# Designing an antibody Fv against a VapC toxin

An arginine on one of the target's helices lies where the heavy and light chains of the starting antibody meet. The target is a type II toxin-antitoxin system VapC family toxin from a Deltaproteobacteria bacterium.

Target: MDRRVTSRWLFDTSVYVAVLRDEAFAREFRPRYLRDIPHTHFSSVVAQELLAGARTPRHERQAGALYEPFERARRFVTPSHRVWKETGTLLAALARKQPRLRSKLARGFLNDVLIALSARGIGAAVVTRNGEDFRLIQQFRTFGLDVI

Starting Fv: VH: DVQLQESGPSLVKPSQTLSLTCSVTGDSVSSTYWSWIRKFPGNRLEYMGYVSSSGIAYYNPSLKSRISITRDTSKNQYYLDLNSVTTEDTATYYCANNNLRYWGQGTLVTVSA VL: DIVLTQSPATLSVTPGNSVSLSCRASQSIGSNLHWYQQKSHESPRLLIKAASIRMSGIPSRFSGSGSGTDFTLSINSVETEDFGMYFCQQSFRLPFTFGGGTKLEIK

Here is the predicted structure of the unmutated complex.
Amino acid sequence: MDRRVTSRWLFDTSVYVAVLRDEAFAREFRPRYLRDIPHTHFSSVVAQELLAGARTPRHERQAGALYEPFERARRFVTPSHRVWKETGTLLAALARKQPRLRSKLARGFLNDVLIALSARGIGAAVVTRNGEDFRLIQQFRTFGLDVI
Amino acid sequence: DVQLQESGPSLVKPSQTLSLTCSVTGDSVSSTYWSWIRKFPGNRLEYMGYVSSSGIAYYNPSLKSRISITRDTSKNQYYLDLNSVTTEDTATYYCANNNLRYWGQGTLVTVSA
Amino acid sequence: DIVLTQSPATLSVTPGNSVSLSCRASQSIGSNLHWYQQKSHESPRLLIKAASIRMSGIPSRFSGSGSGTDFTLSINSVETEDFGMYFCQQSFRLPFTFGGGTKLEIK
Repeated sequence: MDRRVTSRWLFDTSVYVAVLRDEAFAREFRPRYLRDIPHTHFSSVVAQELLAGARTPRHERQAGALYEPFERARRFVTPSHRVWKETGTLLAALARKQPRLRSKLARGFLNDVLIALSARGIGAAVVTRNGEDFRLIQQFRTFGLDVI
Repeated sequence: DVQLQESGPSLVKPSQTLSLTCSVTGDSVSSTYWSWIRKFPGNRLEYMGYVSSSGIAYYNPSLKSRISITRDTSKNQYYLDLNSVTTEDTATYYCANNNLRYWGQGTLVTVSA
Repeated sequence: DIVLTQSPATLSVTPGNSVSLSCRASQSIGSNLHWYQQKSHESPRLLIKAASIRMSGIPSRFSGSGSGTDFTLSINSVETEDFGMYFCQQSFRLPFTFGGGTKLEIK
């Protein structure tokens, strides 16, 4: 394992939502955000979730302000064909382990798998405020996870 | 305020199944994932696995074929079953919550003929 | 598995003096390192989460630092109640793993 690695990060939607909606969290997180942003990538899945959840033009502008710098910096990550295939394989493996869960898998879980496998593909760790689903995904594929 | 309490036998014979119960108060076993950890003589701690809020279990690969972690949401309990035990399974067993902040008091299980 | 190596194995100290306990990870884990205290006949007690965040109710003489692979738990002016075992634990990857521990004892 590489002990000298500069950490690379992929923040999931829960982190960005907290930054936008929780003033105390945003203030507390700001030093880390500024320190880590040069090594952070932005997921197209996260951008999609932020935009889908935007209830006002103001929310939409806030989402854009978060992800547009990463588009310009070419640090935007979109799930590759291989990531989509691996997502299907992981979902099948999970369904075999607990067949009743197949009908209950939410769209949010699919998105979490895409985020995790995208992070894995670029050597980044996932940062999340909501680790339950990512811990489940870790059972099937290795990746670093930071639950804040 | 979350409290966890282990219960079960303190002595188990080799080749048998070690079965423990964790009773949870102050939180629901369906709200998050719940862990089992053991401490061997000599102070070595081993993370054994968890059962998730949806009932899906994770097992440390070192125990994969011998371990089962399940739950009963109506009793607000979760369980550890460890099959085919040997004297090397003698340890203090702890249940703990998802971020390992709240632990039970621990129960010593001795595996001896 | 991520191996956590704690040093020293035993640390003898006179109450009132300050100490530092080391935990080194076999690969980078960011800040996903947690510190526990375990006294005789007690359960582990979470002192510091995420390398540096002191838990509610933990005395301010305890502090944590580090990121990546090298982490330190510092105890400023050790008190008699602080003697016992100290473990580090990582949550970056499954399975979670613990260090081998440092025994803090009276000199």

All structures and effects on binding here are computed, not measured. H: and L: mark the binder's heavy and light chains, each numbered sequentially, and unprefixed residues are the target's. The baseline is the best design so far.

## Around R135 and the outer loops

H:Y33 lies against R135, its backbone hydrogen-bonding to E132, and L:L94 rests on Q138. True or false: H:Y33W with L:L94N strengthens predicted binding. False; it becomes far weaker, and no reliable pose emerges. The larger ring may crowd R135, or asparagine may pack less well than leucine.

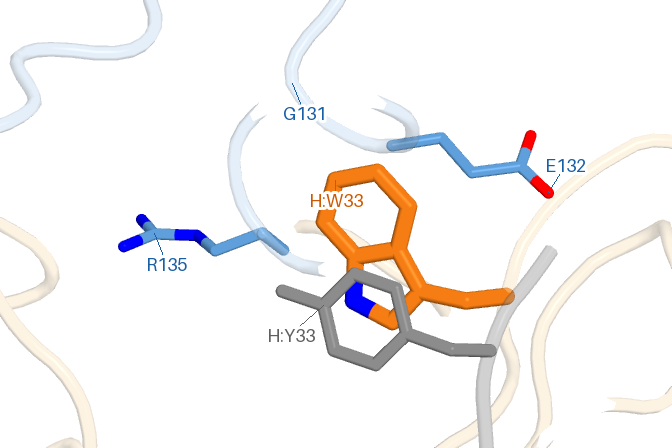
H:Y33W near G131, E132 and R135, with the old side chain gray, the new one orange and target residues blue. Each close-up shows one of several predicted models, with close polar atoms joined by dashes; the text counts only contacts that most of the models share.

H:G55 grazes Q98, L:G30 grazes W9, L:N32 lies against D146, and L:Q27 has no lasting contact. True or false: H:G55Y, L:Q27I, L:G30W and L:N32Y together cost predicted binding. True, a great deal, and the model cannot place the binder with confidence. So much added bulk may simply not fit.

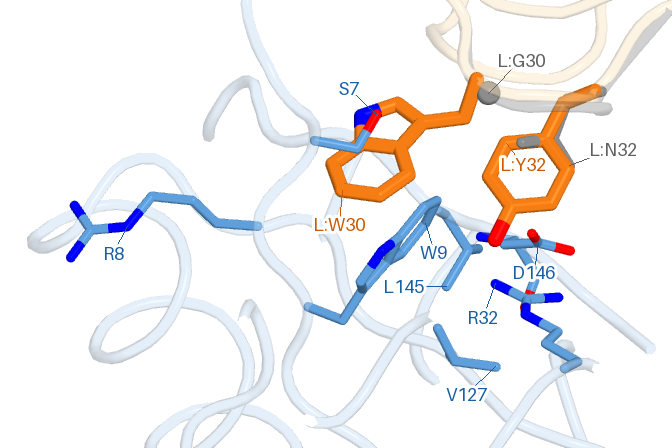
L:N32Y and L:G30W, overlaid on the earlier pose, near S7, W9 and D146.

## The heavy chain's CDR-H2

H:I56 nestles among target residues L94, K97, Q98, L101 and L136, while H:S54 brushes Q98, L101 and E132. Would H:S54V with H:I56S be expected to bind less well than the baseline? Yes, far less well, with an uncertain pose. Serine probably cannot cover that leucine-rich patch, though valine may share the blame.

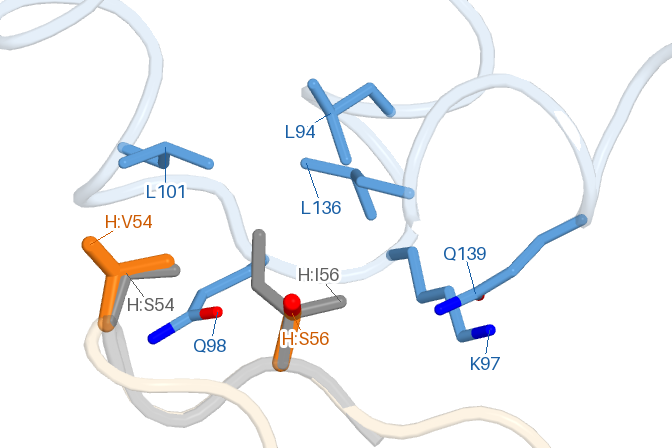
H:I56S and H:S54V, overlaid on the earlier pose, near K97, L101 and L136.

H:A57 hydrogen-bonds to K97 through its backbone. Does H:A57Y bring stronger predicted binding? Yes, and it becomes the baseline. The pose shifts: this backbone now bonds to Q139, and H:S52 and H:S54 bond to E132 in place of the H:S53 side chain. No contact is seen for the new ring, so the benefit may be indirect.

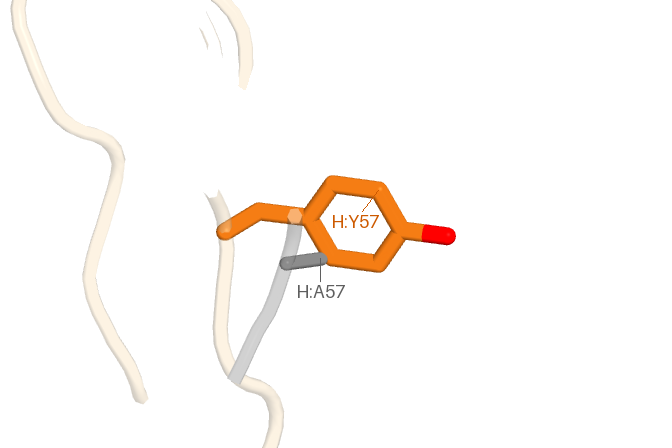
H:A57Y, with no target residue close enough to draw.

## Both flanks of the site

H:Y58 rests on Q139, L:S31 bonds to S7, L:N32 meets G144 and the L145 backbone, and L:I53 touches R32. Is the variant with H:Y58F, L:S31R, L:N32T and L:I53W predicted to bind more tightly or more loosely? More tightly, and all four mutations carry forward.

L:W53 spreads over E28, F29, R32 and I148 and bonds to the E28 backbone. L:R31 lies along S7, W9 and H39 and forms a salt bridge with D36. H:F58 keeps Q139, and L:T32 keeps only G144. Broader packing and charge pairing plausibly help, but no mutation is isolated.

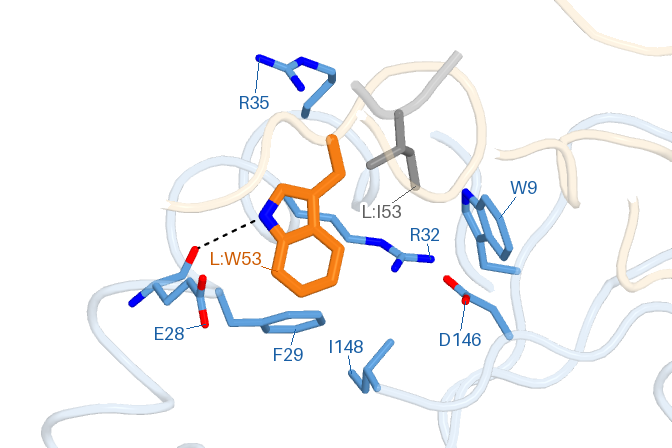
L:I53W beside E28, F29, R32 and I148.

H:G55 now has no consistent target contact. What does H:G55T do to predicted affinity? Nothing meaningful, so the baseline stands. Threonine reaches R100 and L101, but H:S54 lets go of E132 and H:I56 of L136, which may cancel the gain.

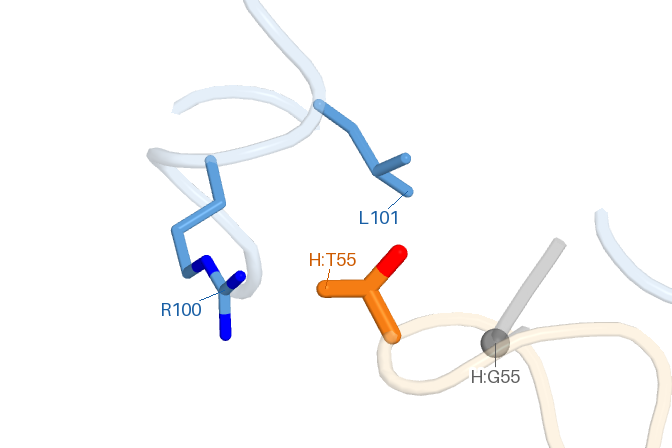
H:G55T beside R100 and L101.

## The rings facing R135 and Q139

H:Y33 covers G131, E132 and R135 and hydrogen-bonds to the arginine. True or false: H:Y33F strengthens predicted binding. False; it weakens. The packing survives but the bond does not, suggesting that the hydroxyl is useful in this baseline.

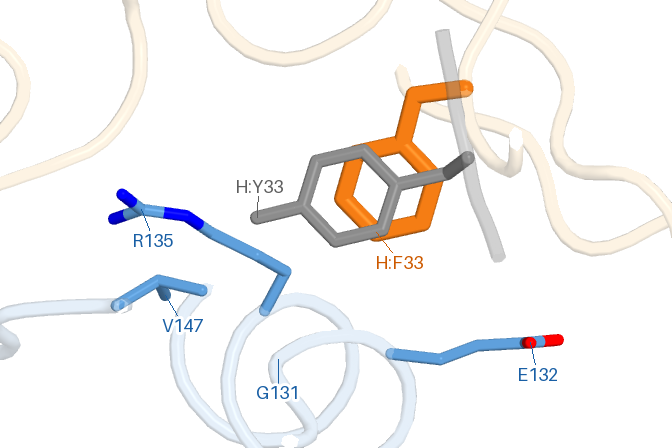
H:Y33F near G131, E132 and R135.

H:F58 leans on Q139. True or false: the reversion H:F58Y costs predicted binding. False; binding is retained, and the baseline keeps phenylalanine. Either ring meets Q139, so the hydroxyl appears unimportant here.

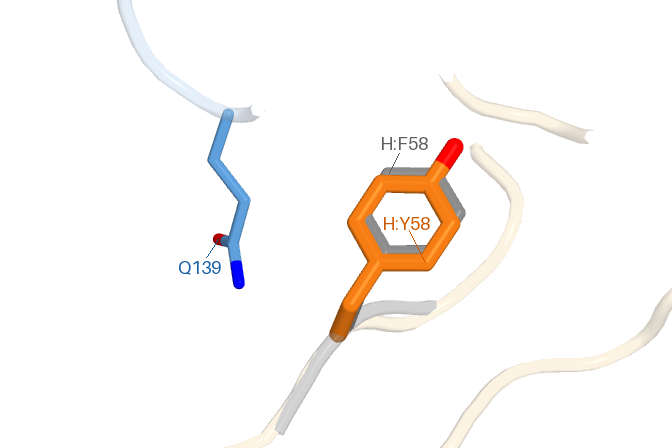
H:F58Y beside Q139.

H:Y33 and H:Y50 flank R135, H:Y50 also bonds to Q139, H:N99 bonds to the V147 backbone, and L:W53 covers the F29 patch. Would H:Y33D, H:Y50A, H:N99K and L:W53L together be expected to bind less well? Yes, much less, with no trustworthy pose. Removing three aromatic rings probably strips away too much packing, even though aspartate could in principle pair with R135.

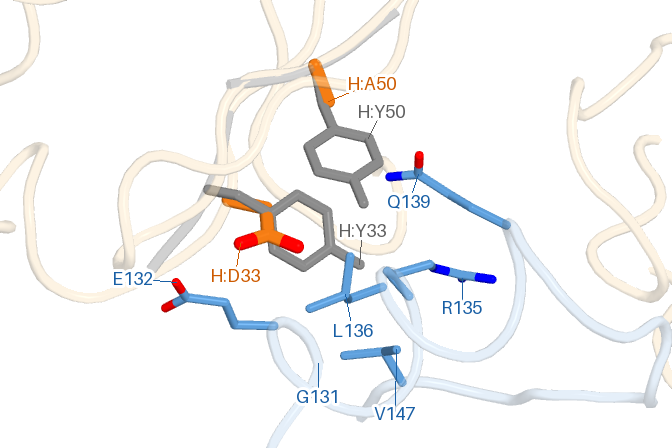
H:Y33D and H:Y50A, overlaid on the earlier pose, near E132, R135 and Q139.

## The light chain's loops and their heavy-chain neighbors

L:R93 touches T142, and L:F96 lies against R135. Does L:R93M with L:F96Q bring stronger predicted binding? Yes, and this is the new baseline. Methionine keeps T142, while glutamine both touches R135 and hydrogen-bonds to it. That bond may help, as may shedding a positive charge near an arginine-bearing surface; the pair cannot be separated.

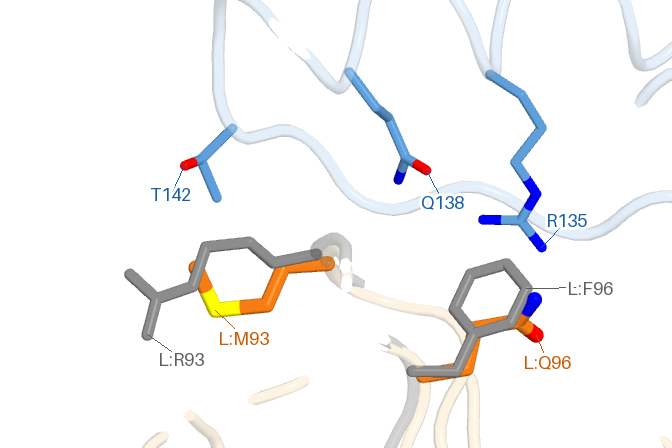
L:R93M and L:F96Q near R135, Q138 and T142.

H:Y50 holds R135 and Q139, H:R101 forms a salt bridge with E28, L:R31 lies on S7 and W9, and the L:S52 backbone bonds to R35. Do H:Y50N, H:R101Y, L:R31K and L:S52M tighten or loosen predicted binding? They loosen it greatly. L:K31 keeps its neighbors and L:M52 touches R35, but H:N50 and H:Y101 disengage, and L:W53 leaves E28. Losing hold at both R135 and E28 is the likely cause.

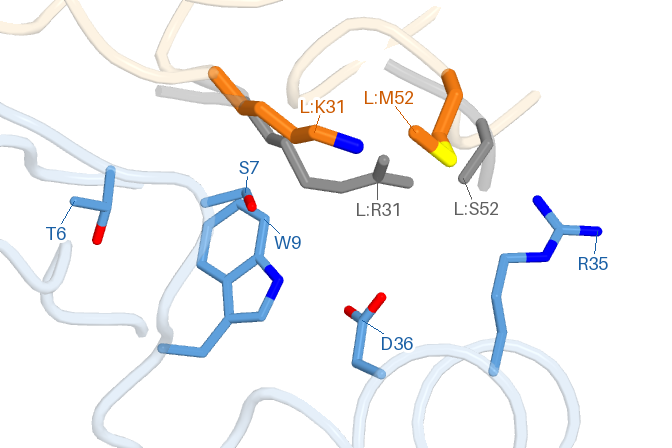
L:R31K and L:S52M near S7, W9 and R35.

L:R31 lies on S7 and W9, while L:F92 covers T142, F143 and G144, its backbone bonding to Q138. What do L:R31H and L:F92W do to predicted affinity? They lower it sharply. Histidine adds a bond to S7, but tryptophan loses T142, and L:W53 and L:S56 lose their bonds to E28. The light chain may sit differently, though the local changes hardly explain so large a drop.

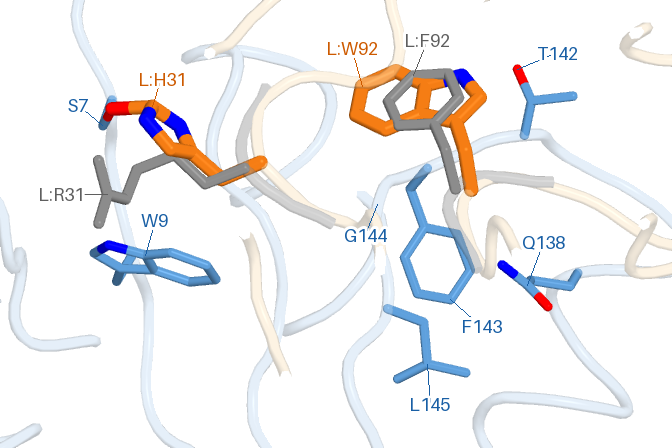
L:F92W and L:R31H near S7, W9, F143 and G144.

L:S56 hydrogen-bonds to E28, and L:Q96 to R135. True or false: L:S56Y with L:Q96Y strengthens predicted binding. False; it gets weaker. L:Y96 bonds to both R135 and Q138, but L:Y56 falls out of contact and the H:R101 salt bridge with E28 disappears. Losses around E28 seem to outweigh the new contacts.

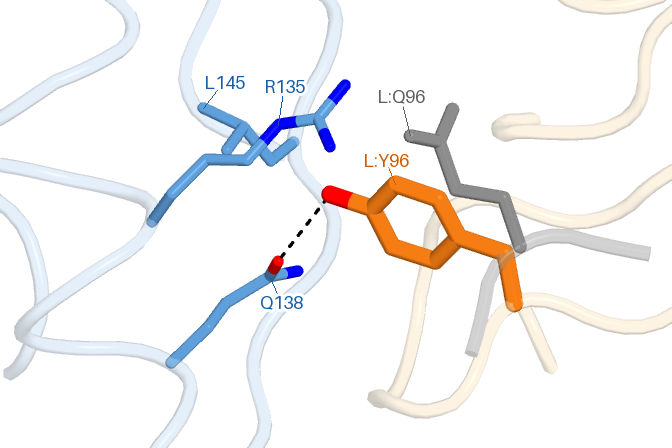
L:Q96Y near R135, Q138 and L145.

H:Y33 and L:Q96 each bond to R135, H:G55 makes no stable contact, and L:M55 skims E28. True or false: H:Y33F, H:G55T, L:M55L and L:Q96L together cost predicted binding. False; it improves, and all four enter the baseline.

H:F33 and L:L96 press on R135 without bonding to it, H:T55 reaches R100, and L:L55 stays clear of the target. Alone, H:Y33F hurt and H:G55T was neutral, so context matters. Perhaps the flat face and aliphatic stem of R135 suit nonpolar neighbors on both sides, but the contacts do not settle this.

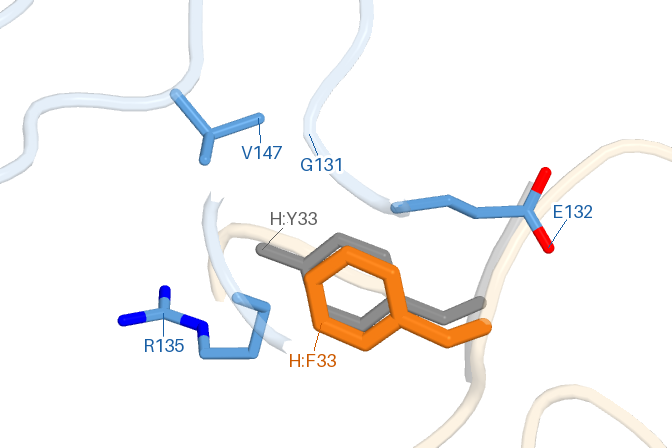
H:Y33F near G131, E132, R135 and V147.

## Around E132, W9 and F29

H:Y50 holds R135 and Q139, H:S52 bonds to E132, L:G30 brushes V5 and T6, and L:R31 lies on S7 and W9. Would H:Y50F, H:S52R, L:G30T and L:R31L together be expected to bind less well? Yes, far less well, and no dependable pose forms. Phenylalanine lacks the hydroxyl for Q139, and arginine may be too long for the serine's place, but any of the four could be responsible.

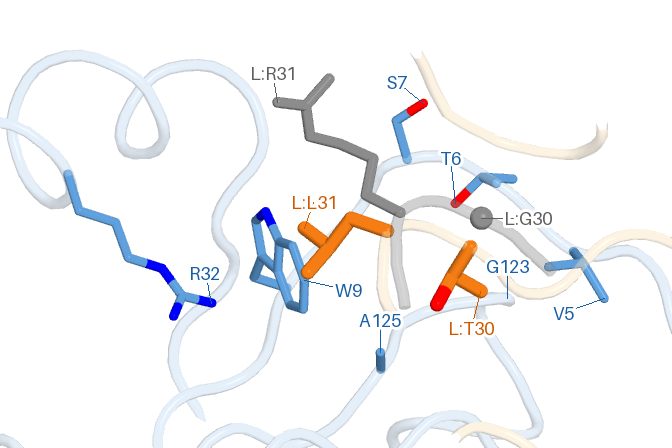
L:R31L and L:G30T, overlaid on the earlier pose, near V5, S7 and W9.

L:W53 covers E28, F29, R32 and I148, and L:L94 meets R135, Q138 and Q139. Does L:W53T with L:L94A bring stronger predicted binding? No, it weakens greatly. Threonine offers only a bond to R35, and alanine scarcely reaches Q138. Both are probably too small to replace the lost packing.

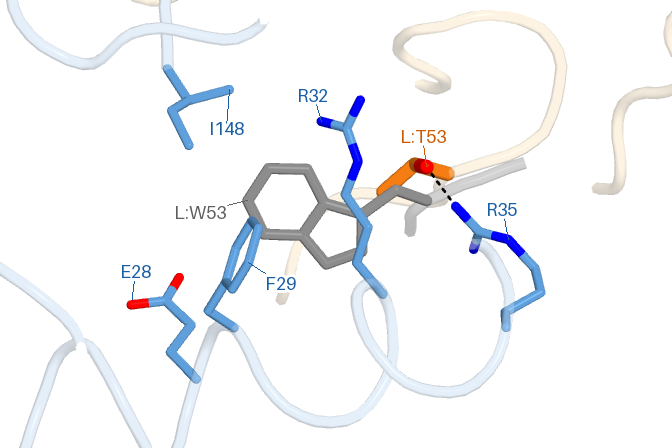
L:W53T near E28, F29, R32, R35 and I148.

L:A50 rests on W9. Does L:A50G tighten or loosen predicted binding? Neither; it is about the same, and the baseline stands. Glycine only skims W9, R32 and D146, suggesting that the methyl group contributes little.

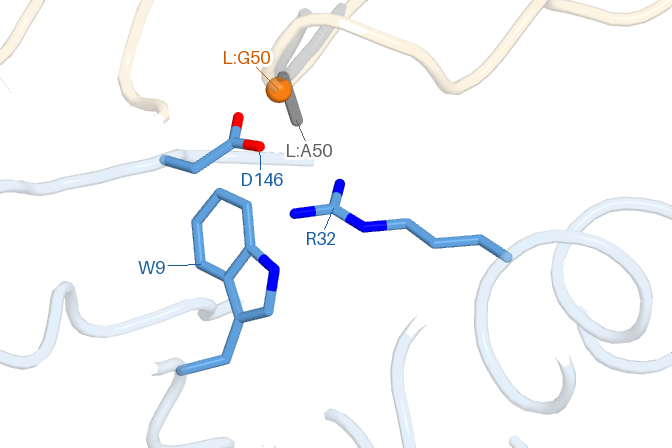
L:A50G near W9, R32 and D146.

## The whole interface

The best design overall is the variant that introduced H:Y33F, H:G55T, L:M55L and L:Q96L. It is predicted to bind far better than the start, with a confidently modelled interface.

Final Fv: VH: DVQLQESGPSLVKPSQTLSLTCSVTGDSVSSTFWSWIRKFPGNRLEYMGYVSSSTIYFYNPSLKSRISITRDTSKNQYYLDLNSVTTEDTATYYCANNNLRYWGQGTLVTVSA VL: DIVLTQSPATLSVTPGNSVSLSCRASQSIGRTLHWYQQKSHESPRLLIKAASWRLSGIPSRFSGSGSGTDFTLSINSVETEDFGMYFCQQSFMLPLTFGGGTKLEIK

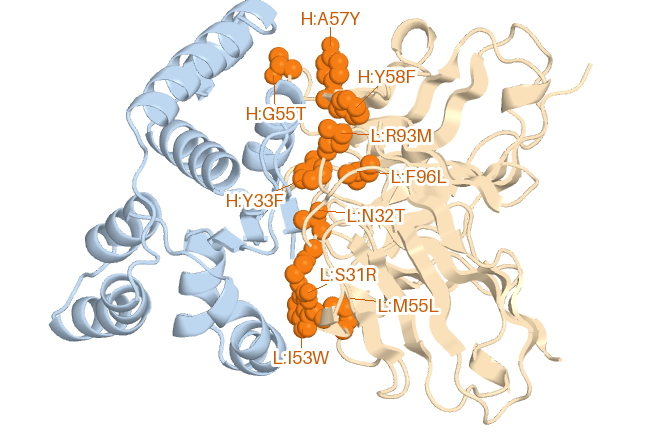
The final complex, with the target pale blue, the binder pale orange and side chains that differ from the start as orange spheres.

The predictions favor enclosing R135 with aromatic rings at H:33 and H:50 and leucines at L:94 and L:96, with H:Y50 also bonding to Q139. Nearby, they favor a small hydrogen-bonding residue at H:52 for E132, a hydrophobic one at H:56 for L101 and L136, and tyrosine at H:57, which seems to act indirectly. H:58 accepts phenylalanine or tyrosine.

Across the rest of the site, they favor a broad ring at L:53 over F29 and I148, phenylalanine at L:92 along T142 to G144, and arginine at L:31 beside W9. L:K49 pairs with D146, and L:S91 and H:N99 bond to the backbone at L145 and V147.

The predictions argue against shrinking the large packing residues, crowding H:33, H:52 or L:30, and giving up contact with E28. Most of these warnings come from combined mutations, so they apply more firmly to regions than to single residues.